Designing a minibinder against a staphylococcal type I deoxyribonuclease

The target was a type I site-specific deoxyribonuclease from Staphylococcus, possibly a single domain of it. Its site comprised a strand, paired with the second strand of the 64-residue binder, and neighbouring hydrophobic surfaces, covered largely by the binder's helix.

Target sequence: MVYQSEFALETEMMEQLKSNGYETVTIRDEQQLLDNFRSILNERHADKLNGHPLTDKEFQRLLTMINGKGIFESARILRDKMSLKRDDESEVYLSFWDTRNWCQNKFQITNQVSVDDTYKARYDVTILINGLPLVQIELKRRGIDINETFNQVMRYRKQNYTGLFHYIQLFIICKYQNNHLYSFEVV

Starting binder: RRRPSSFLRFLLEEIEEQIRLVFDAPLSARDSDEDDDDPLPLMAEFGFKDDGNDFTVYIILFFF

Co-folded model of the target and the binder:
Amino acid sequence: MVYQSEFALETEMMEQLKSNGYETVTIRDEQQLLDNFRSILNERHADKLNGHPLTDKEFQRLLTMINGKGIFESARILRDKMSLKRDDESEVYLSFWDTRNWCQNKFQITNQVSVDDTYKARYDVTILINGLPLVQIELKRRGIDINETFNQVMRYRKQNYTGLFHYIQLFIICKYQNNHLYSFEVV
Amino acid sequence: RRRPSSFLRFLLEEIEEQIRLVFDAPLSARDSDEDDDDPLPLMAEFGFKDDGNDFTVYIILFFF
């Protein structure tokens, strides 16, 4: 297939991911991202929560525990269980990944996430695992080299102003060009 | 319905392989009170040709 635009390639990628079992979600701001994560967290732990979803205070406490971590500590949090004290003083152990049983994880995709009021960042395709952004995919129609790619990724990590996007472990940058366009320019 | 492109099949397989690497990565050597600077990422580059398109794919992986 010859892709005429970044939008065409992005659309085909979203369709292919959806056909492979990824759930499409719309996330337009940080609050929607947090609502999606909270919903999935409650769903995955429903029996441990004894039918009482996390309260606003409990969820904010969880966010405080996981925000602001470096990339190493974030990777450790994803693999371990986290103890959270509930408002009634009981404890619950929460997990963020199921590393043994892949089918127990919820895989979601969203495109064109706009999470930045300071830097006007827009991400082409984001894969979420259990409501956490873990994979960021950028589609470029030429014009980026390896040094620009590295600098963009490092700036993104350093200036990622939202807590959950610090959990991105994998960046995929696709540069492409249509060979039909080159044949005209050679003349 | 058209068949998915060979590039997209390659990319999806690569994404899943890379996610498994993140899942399985050992968390060693960086658990001390050393500087809190983030580690340098691992970076790979692939060229791929499909249906009149040339793709260059950069994979940047942040794990321990």
């Amino acid at each position: 297939m010859v892709y005429q635009s970044e939008f065409a390639l992005e659309t085909e990628m979203m369709e292919q991911l959806k056909s492979n079992g990824y759930e499409t979600v719309t996330i337009r701001d940080e609050q929607q991202l947090l609502d999606n994560f909270r919903s999935i967290l409650n769903e995955r732990h429903a029996d441990k929560l004894n039918g009482h979803p996390l309260t606003d205070k409990e969820f904010q406490r969880l966010l405080t525990m996981i925000n602001g971590k470096g990339i190493f500590e974030s990777a450790r949090i994803l693999r371990d269980k986290m103890s959270l004290k509930r408002d009634d003083e009981s404890e619950v152990y929460l997990s963020f990944w199921d590393t043994r049983n892949w089918c127990q994880n919820k895989f979601q995709i969203t495109n064109q996430v706009s999470v930045d009021d300071t830097y006007k960042a827009r991400y082409d395709v984001t894969i979420l695992i259990n409501g956490l952004p873990l994979v960021q995919i950028e589609l470029k129609r030429r014009g980026i080299d390896i040094n620009e790619t590295f600098n963009q990724v490092m700036r993104y990590r350093k200036q990622n102003y939202t807590g959950l996007f610090h959990y991105i472990q994998l960046f995929i940058i696709c540069k492409y060009q249509n060979n039909h366009l080159y044949s005209f320019e050679v003349v | 319905r058209r068949r998915p492109s060979s590039f997209l099949r390659f990319l999806l397989e690569e994404i899943e392989e890379q996610i498994r690497l993140v899942f399985d990565a050992p968390l060693s050597a960086r658990d001390s009170d050393e500087d809190d600077d983030d580690p340098l990422p691992l970076m790979a580059e692939f060229g791929f040709k499909d249906d009149g398109n040339d793709f260059t794919v950069y994979i940047i992986l942040f794990f321990f």

All structures, and every gain, loss or tie described here, were computed rather than measured. Each variant was made from and compared with the reference, the best design so far. Swapped positions belong to the binder, and the residues they touched belong to the target.

1. The swap F to D at position 55 replaced a strand residue resting against Y3 and Y176. Predicted binding was reduced, and no reliable pose emerged. A short, charged side chain probably suited this aromatic patch poorly.

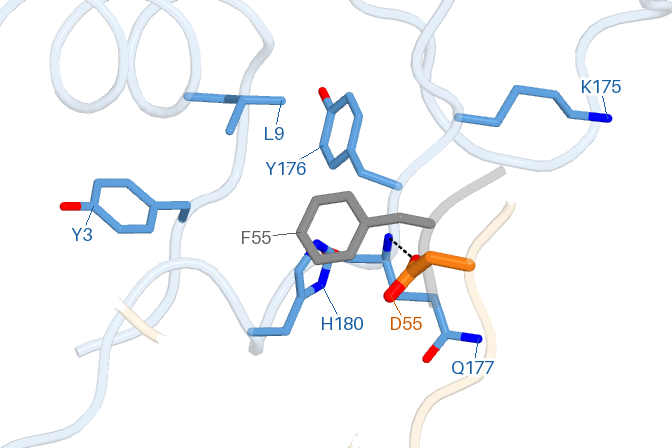
F to D at position 55 near target Y3, L9 and Y176, with the old side chain gray, the new one orange and target residues blue. Only one of the repeated predictions is pictured each time, with dashes for its possible hydrogen bonds; the text counts only contacts that most of the models share.

2. This variant combined F to R at position 7, F to M at 62, F to Y at 63 and Y to R at 58. Binder F7 had touched C174; F62, a patch including I71, V153 and F171; F63, only the edge of Q169; and Y58, I146, T149 and I173. The modelled interface deteriorated, leaving the binder's placement uncertain. Arginines in nonpolar surroundings were plausible causes, though neither was isolated.

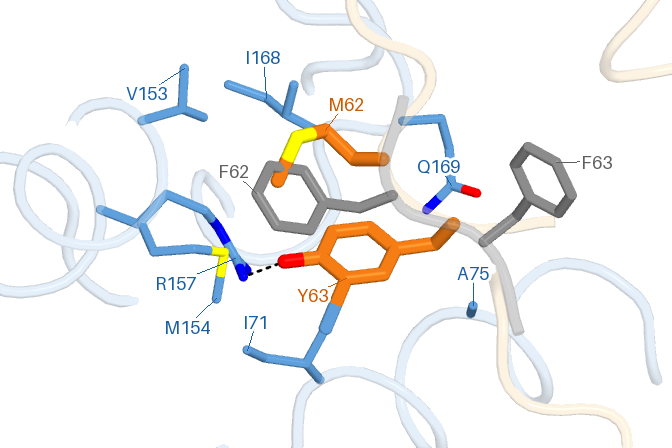
F to M at position 62 and F to Y at 63, with target I71, V153, M154 and Q169.

3. The swaps were L to M at position 11, P to M at 39, P to F at 41 and I to K at 60. The old residues respectively grazed M13 and I172, touched I71, touched F150 and M154, and lay against V153 and F171. Together the swaps were expected to hurt. The pose shifted and binder F41 found no steady partner. Binder K60 kept its backbone hydrogen bond but packed against F150 instead, perhaps because charge was unwelcome in the original spot.

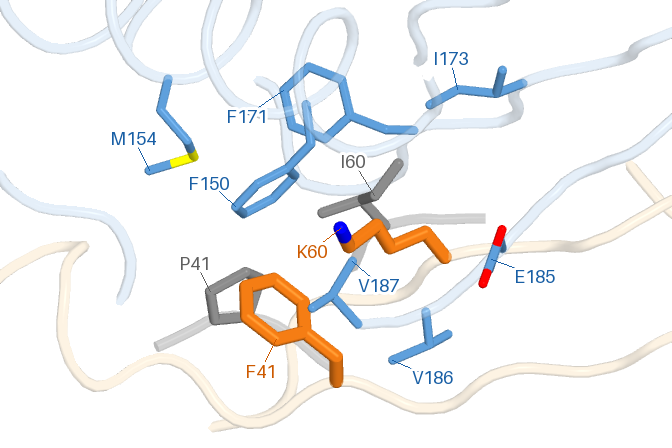
I to K at position 60 and P to F at 41, with target F150, M154 and F171.

4. R to K at position 1, which brushed E12 and E15, accompanied F to Y at 23, a helix residue nestled among W97, T99, W102 and I129. Predicted binding was essentially unchanged. The tyrosine hydrogen-bonded to the backbone of target D98 and T99 but left I129, possibly an even trade.

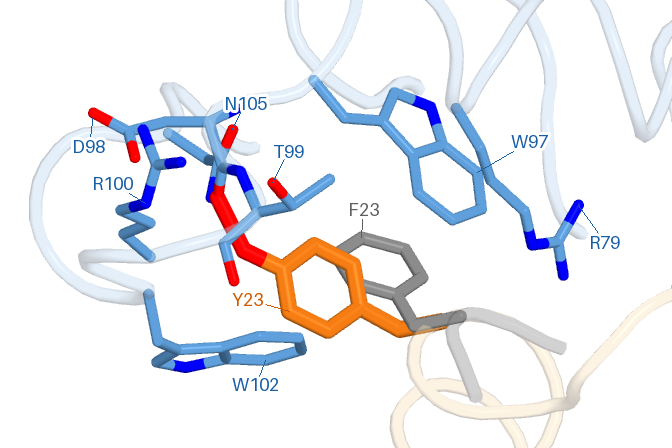
F to Y at position 23, with target W97, D98, T99 and W102.

5. A to V at position 29 altered a loop residue with no steady target contact. The modelled interface held level. Valine found no partner either, which likely explained the tie.

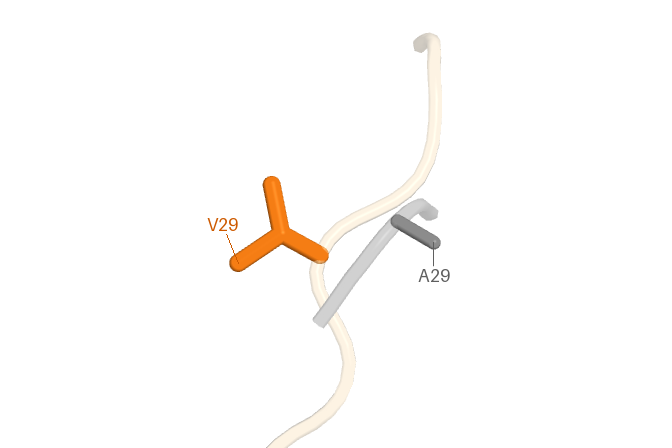
A to V at position 29, with no target residue close enough to draw.

6. This variant carried L to M at position 12, R to M at 20, S to D at 28 and T to D at 56. Binder L12 had touched Q16 and L17, R20 had touched W102, S28 had no steady partner, and T56 had paired with and packed against K175. Predicted binding was reduced. Binder D56 gained a salt bridge to R142, but side-chain packing on target L17, W102 and K175 was lost at these positions, perhaps outweighing it.

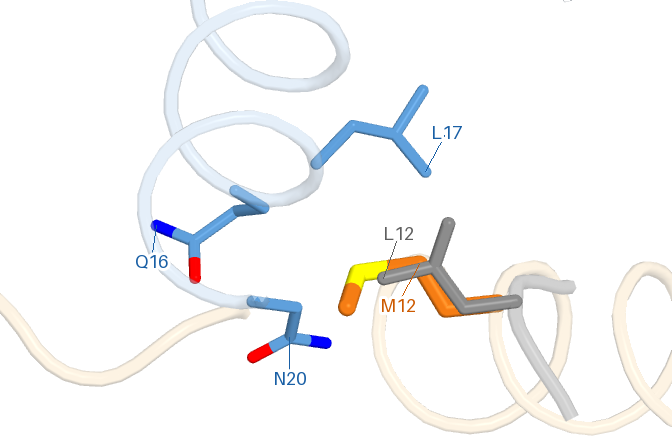
L to M at position 12, with target Q16, L17 and N20.

7. F to E at position 23, in the W97 and W102 pocket, came with M to Q at 43, which lay against I146, T149 and F150. The modelled interface deteriorated sharply, with no dependable pose. Both swaps made hydrophobic contacts polar, and burying glutamate seemed especially costly, though it was not tested alone.

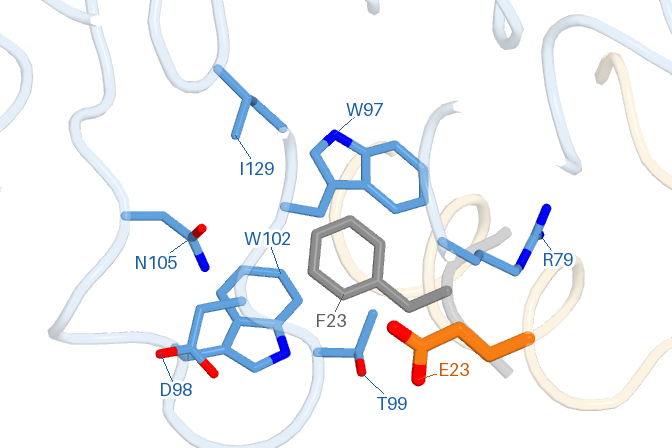
F to E at position 23, laid onto the earlier pose, with target W97, W102 and I129.

8. R to G at position 20 removed a side chain lying on W102, and D to Q at 38 changed the salt-bridge partner of R157. The pair was expected to make little difference. Glycine only grazed W102 and the bridge vanished, suggesting that neither contact was essential.

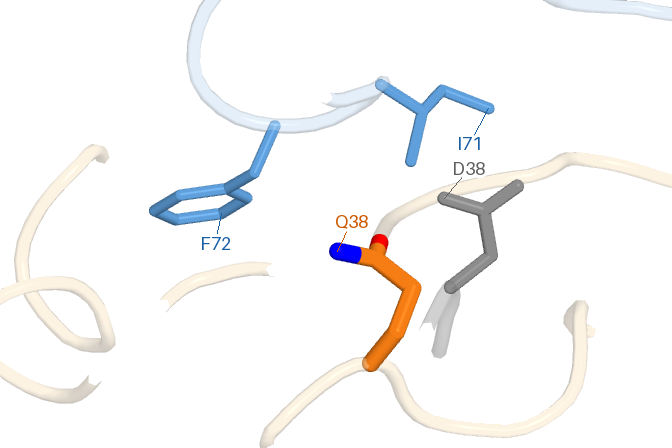
D to Q at position 38, the old binder laid onto the new pose, with target I71 and F72.

9. V to E at position 57 changed a strand residue packed against C174. Predicted binding was greatly reduced, and the binder could not be placed reliably. The likely cause was an acid forced into a sheltered spot beside the paired strands.

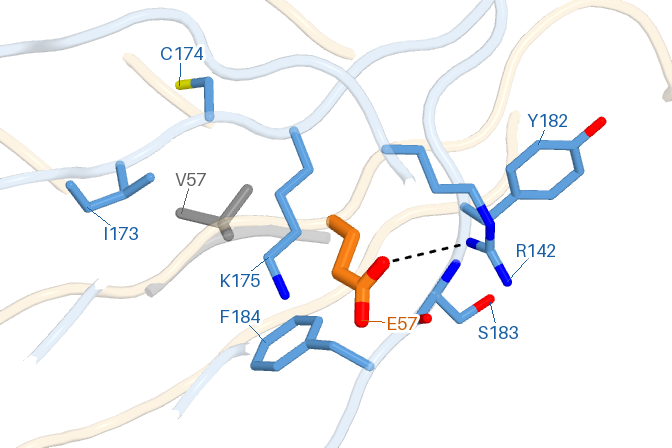
V to E at position 57, with target I173, C174 and K175.

10. R to M at position 1, marginally touching E12 and E15, was paired with L to I at 12, on Q16 and L17. The modelled interface improved, and this variant became the reference. The methionine made no steady contact and the isoleucine kept the same partners, so the contacts did not explain the gain.

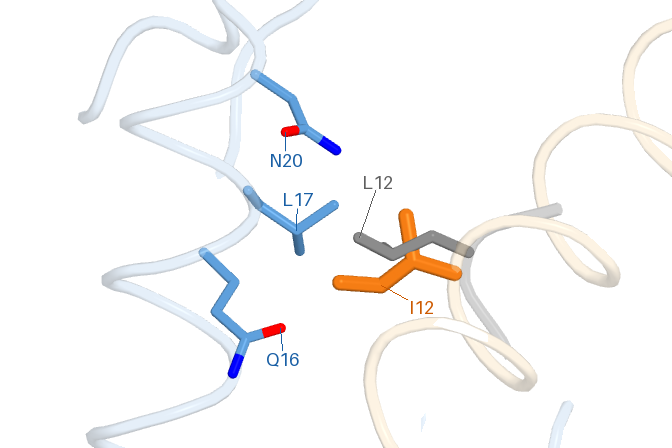
L to I at position 12, with target Q16, L17 and N20.

11. P to V at position 26 replaced a helix residue lacking steady target contact. Predicted binding was improved, and the swap was carried forward. Valine packed against L78, R79 and W97, while the following binder loop gained hydrogen bonds to R76 and R79 and a salt bridge to R79. It probably filled vacant hydrophobic surface, and removing proline may have let the backbone settle.

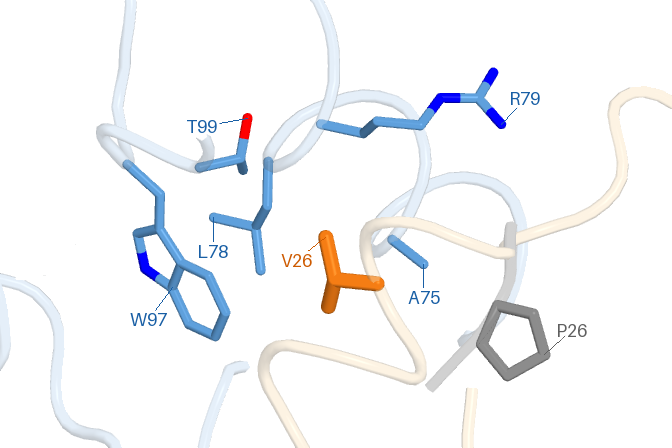
P to V at position 26, the old binder laid onto the new pose, with target L78, R79 and W97.

12. The swaps were M to W at position 43, G to E at 52, D to W at 54 and F to W at 64. Binder M43 had touched I146, T149 and F150; G52 and D54 had paired with the backbones of N179 and Q177; and F64 had grazed F72 and Q169. Predicted binding stayed about the same. Both backbone pairings survived, apparently indifferent to side chain, and binder E52 reached V2, while W43 retained only I146.

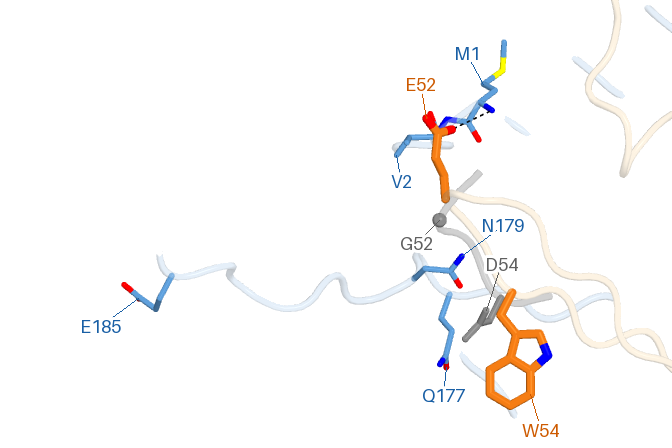
D to W at position 54 and G to E at 52, with target V2, Q177 and N179.

13. F to I at position 55 changed a residue then touching L9 and Y176. The modelled interface was about as good as before. Isoleucine kept Y176, suggesting that, given the earlier aspartate result, hydrophobicity mattered more than a ring.

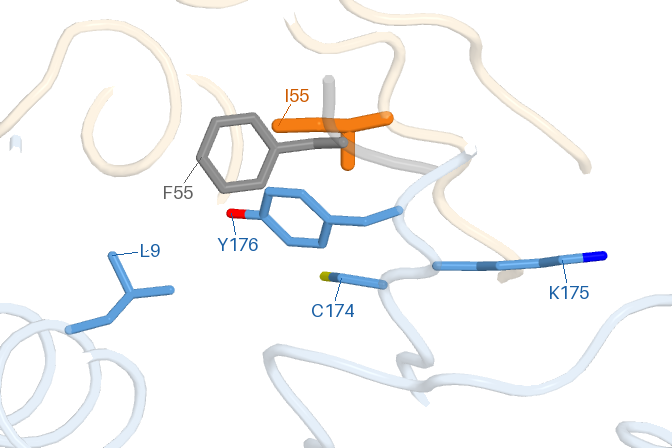
F to I at position 55, with target L9 and Y176.

14. This variant joined V to I at position 22, A to V at 29, D to A at 33 and P to Q at 39. Binder V22 had touched W97 and Q169, A29 had hydrogen-bonded to R79 through its backbone, D33 had formed a salt bridge with R76, and P39 had touched I71 and F72. Predicted binding was improved, and all four entered the reference. Binder I22 additionally reached L134, V29 packed against A75, R76 and R79, and A33 and Q39 touched F72. Broader packing may have been responsible. The valine, neutral in variant 5, now had partners, but no swap could be credited individually.

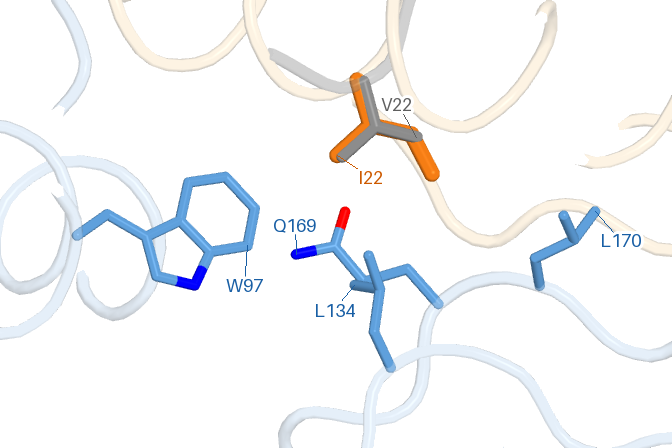
V to I at position 22, with target W97, L134 and Q169.

15. E to Q at position 16, hydrogen-bonded to target N20 and Y22, accompanied D to L at 54, bonded to Q177 and N179. The modelled interface neither gained nor lost appreciably. Packing on target Y22 and backbone pairing with Q177 remained, so the lost hydrogen bonds appeared dispensable.

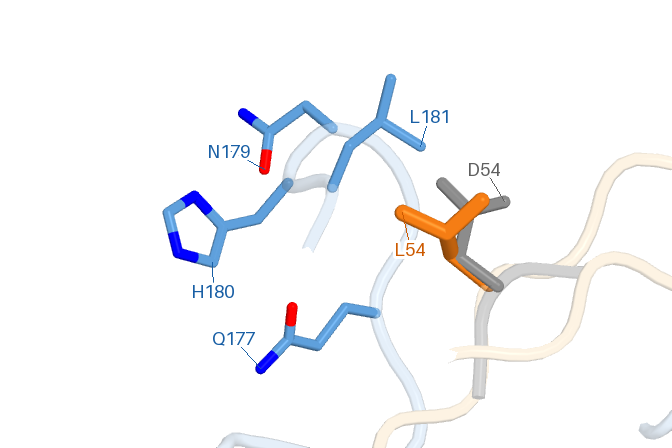
D to L at position 54, with target Q177 and N179.

16. R to K at position 20, on W102, came with F to Q at 55, on Y3, L9 and Y176. The combination was expected to hurt. Lysine only brushed W102, and glutamine kept just Y176. Since a variant with glycine at 20 had been tolerated, polarity at 55 was the likelier cause.

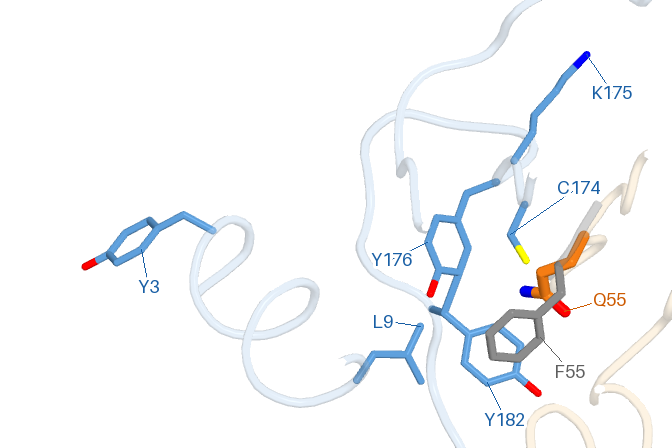
F to Q at position 55, with target Y3, L9 and Y176.

Variant 14 was the best overall, with a confidently modelled interface and predicted binding far better than the start's. It carried the swaps from variants 10, 11 and 14.

Final binder: MRRPSSFLRFLIEEIEEQIRLIFDAVLSVRDSAEDDDDQLPLMAEFGFKDDGNDFTVYIILFFF

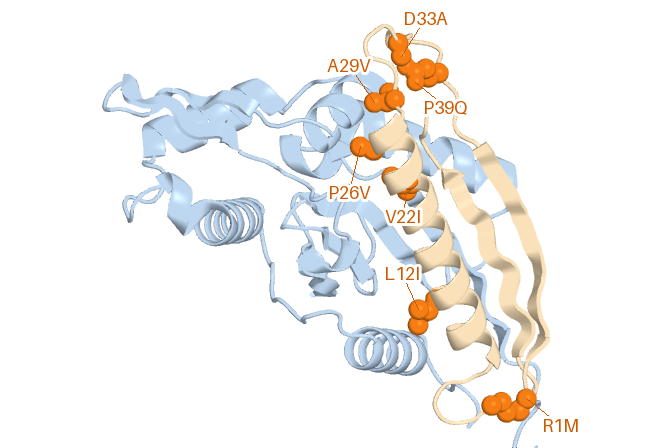
The final complex, with the target pale blue, the binder pale orange and side chains differing from the start as orange spheres.

The predictions favored a binder strand paired along target Q169 to N179, with a small hydrophobic residue at binder position 57 and phenylalanine or isoleucine at 55. Positions 52 and 54 seemed to need only their backbones. The best design also kept hydrophobic side chains at 7, 43, 58, 60 and 62, although these were changed only in combination.

On the binder helix, the predictions favored an aromatic residue at 23 between target W97 and W102, and valine at 26 against L78, R79 and W97. Branched hydrophobic residues at 12, 22 and 29 had support only from grouped swaps. Peripheral salt bridges appeared expendable. The clearest things to avoid were acids at 55 and 57 and, less certainly, charged or polar replacements at the other hydrophobic contacts.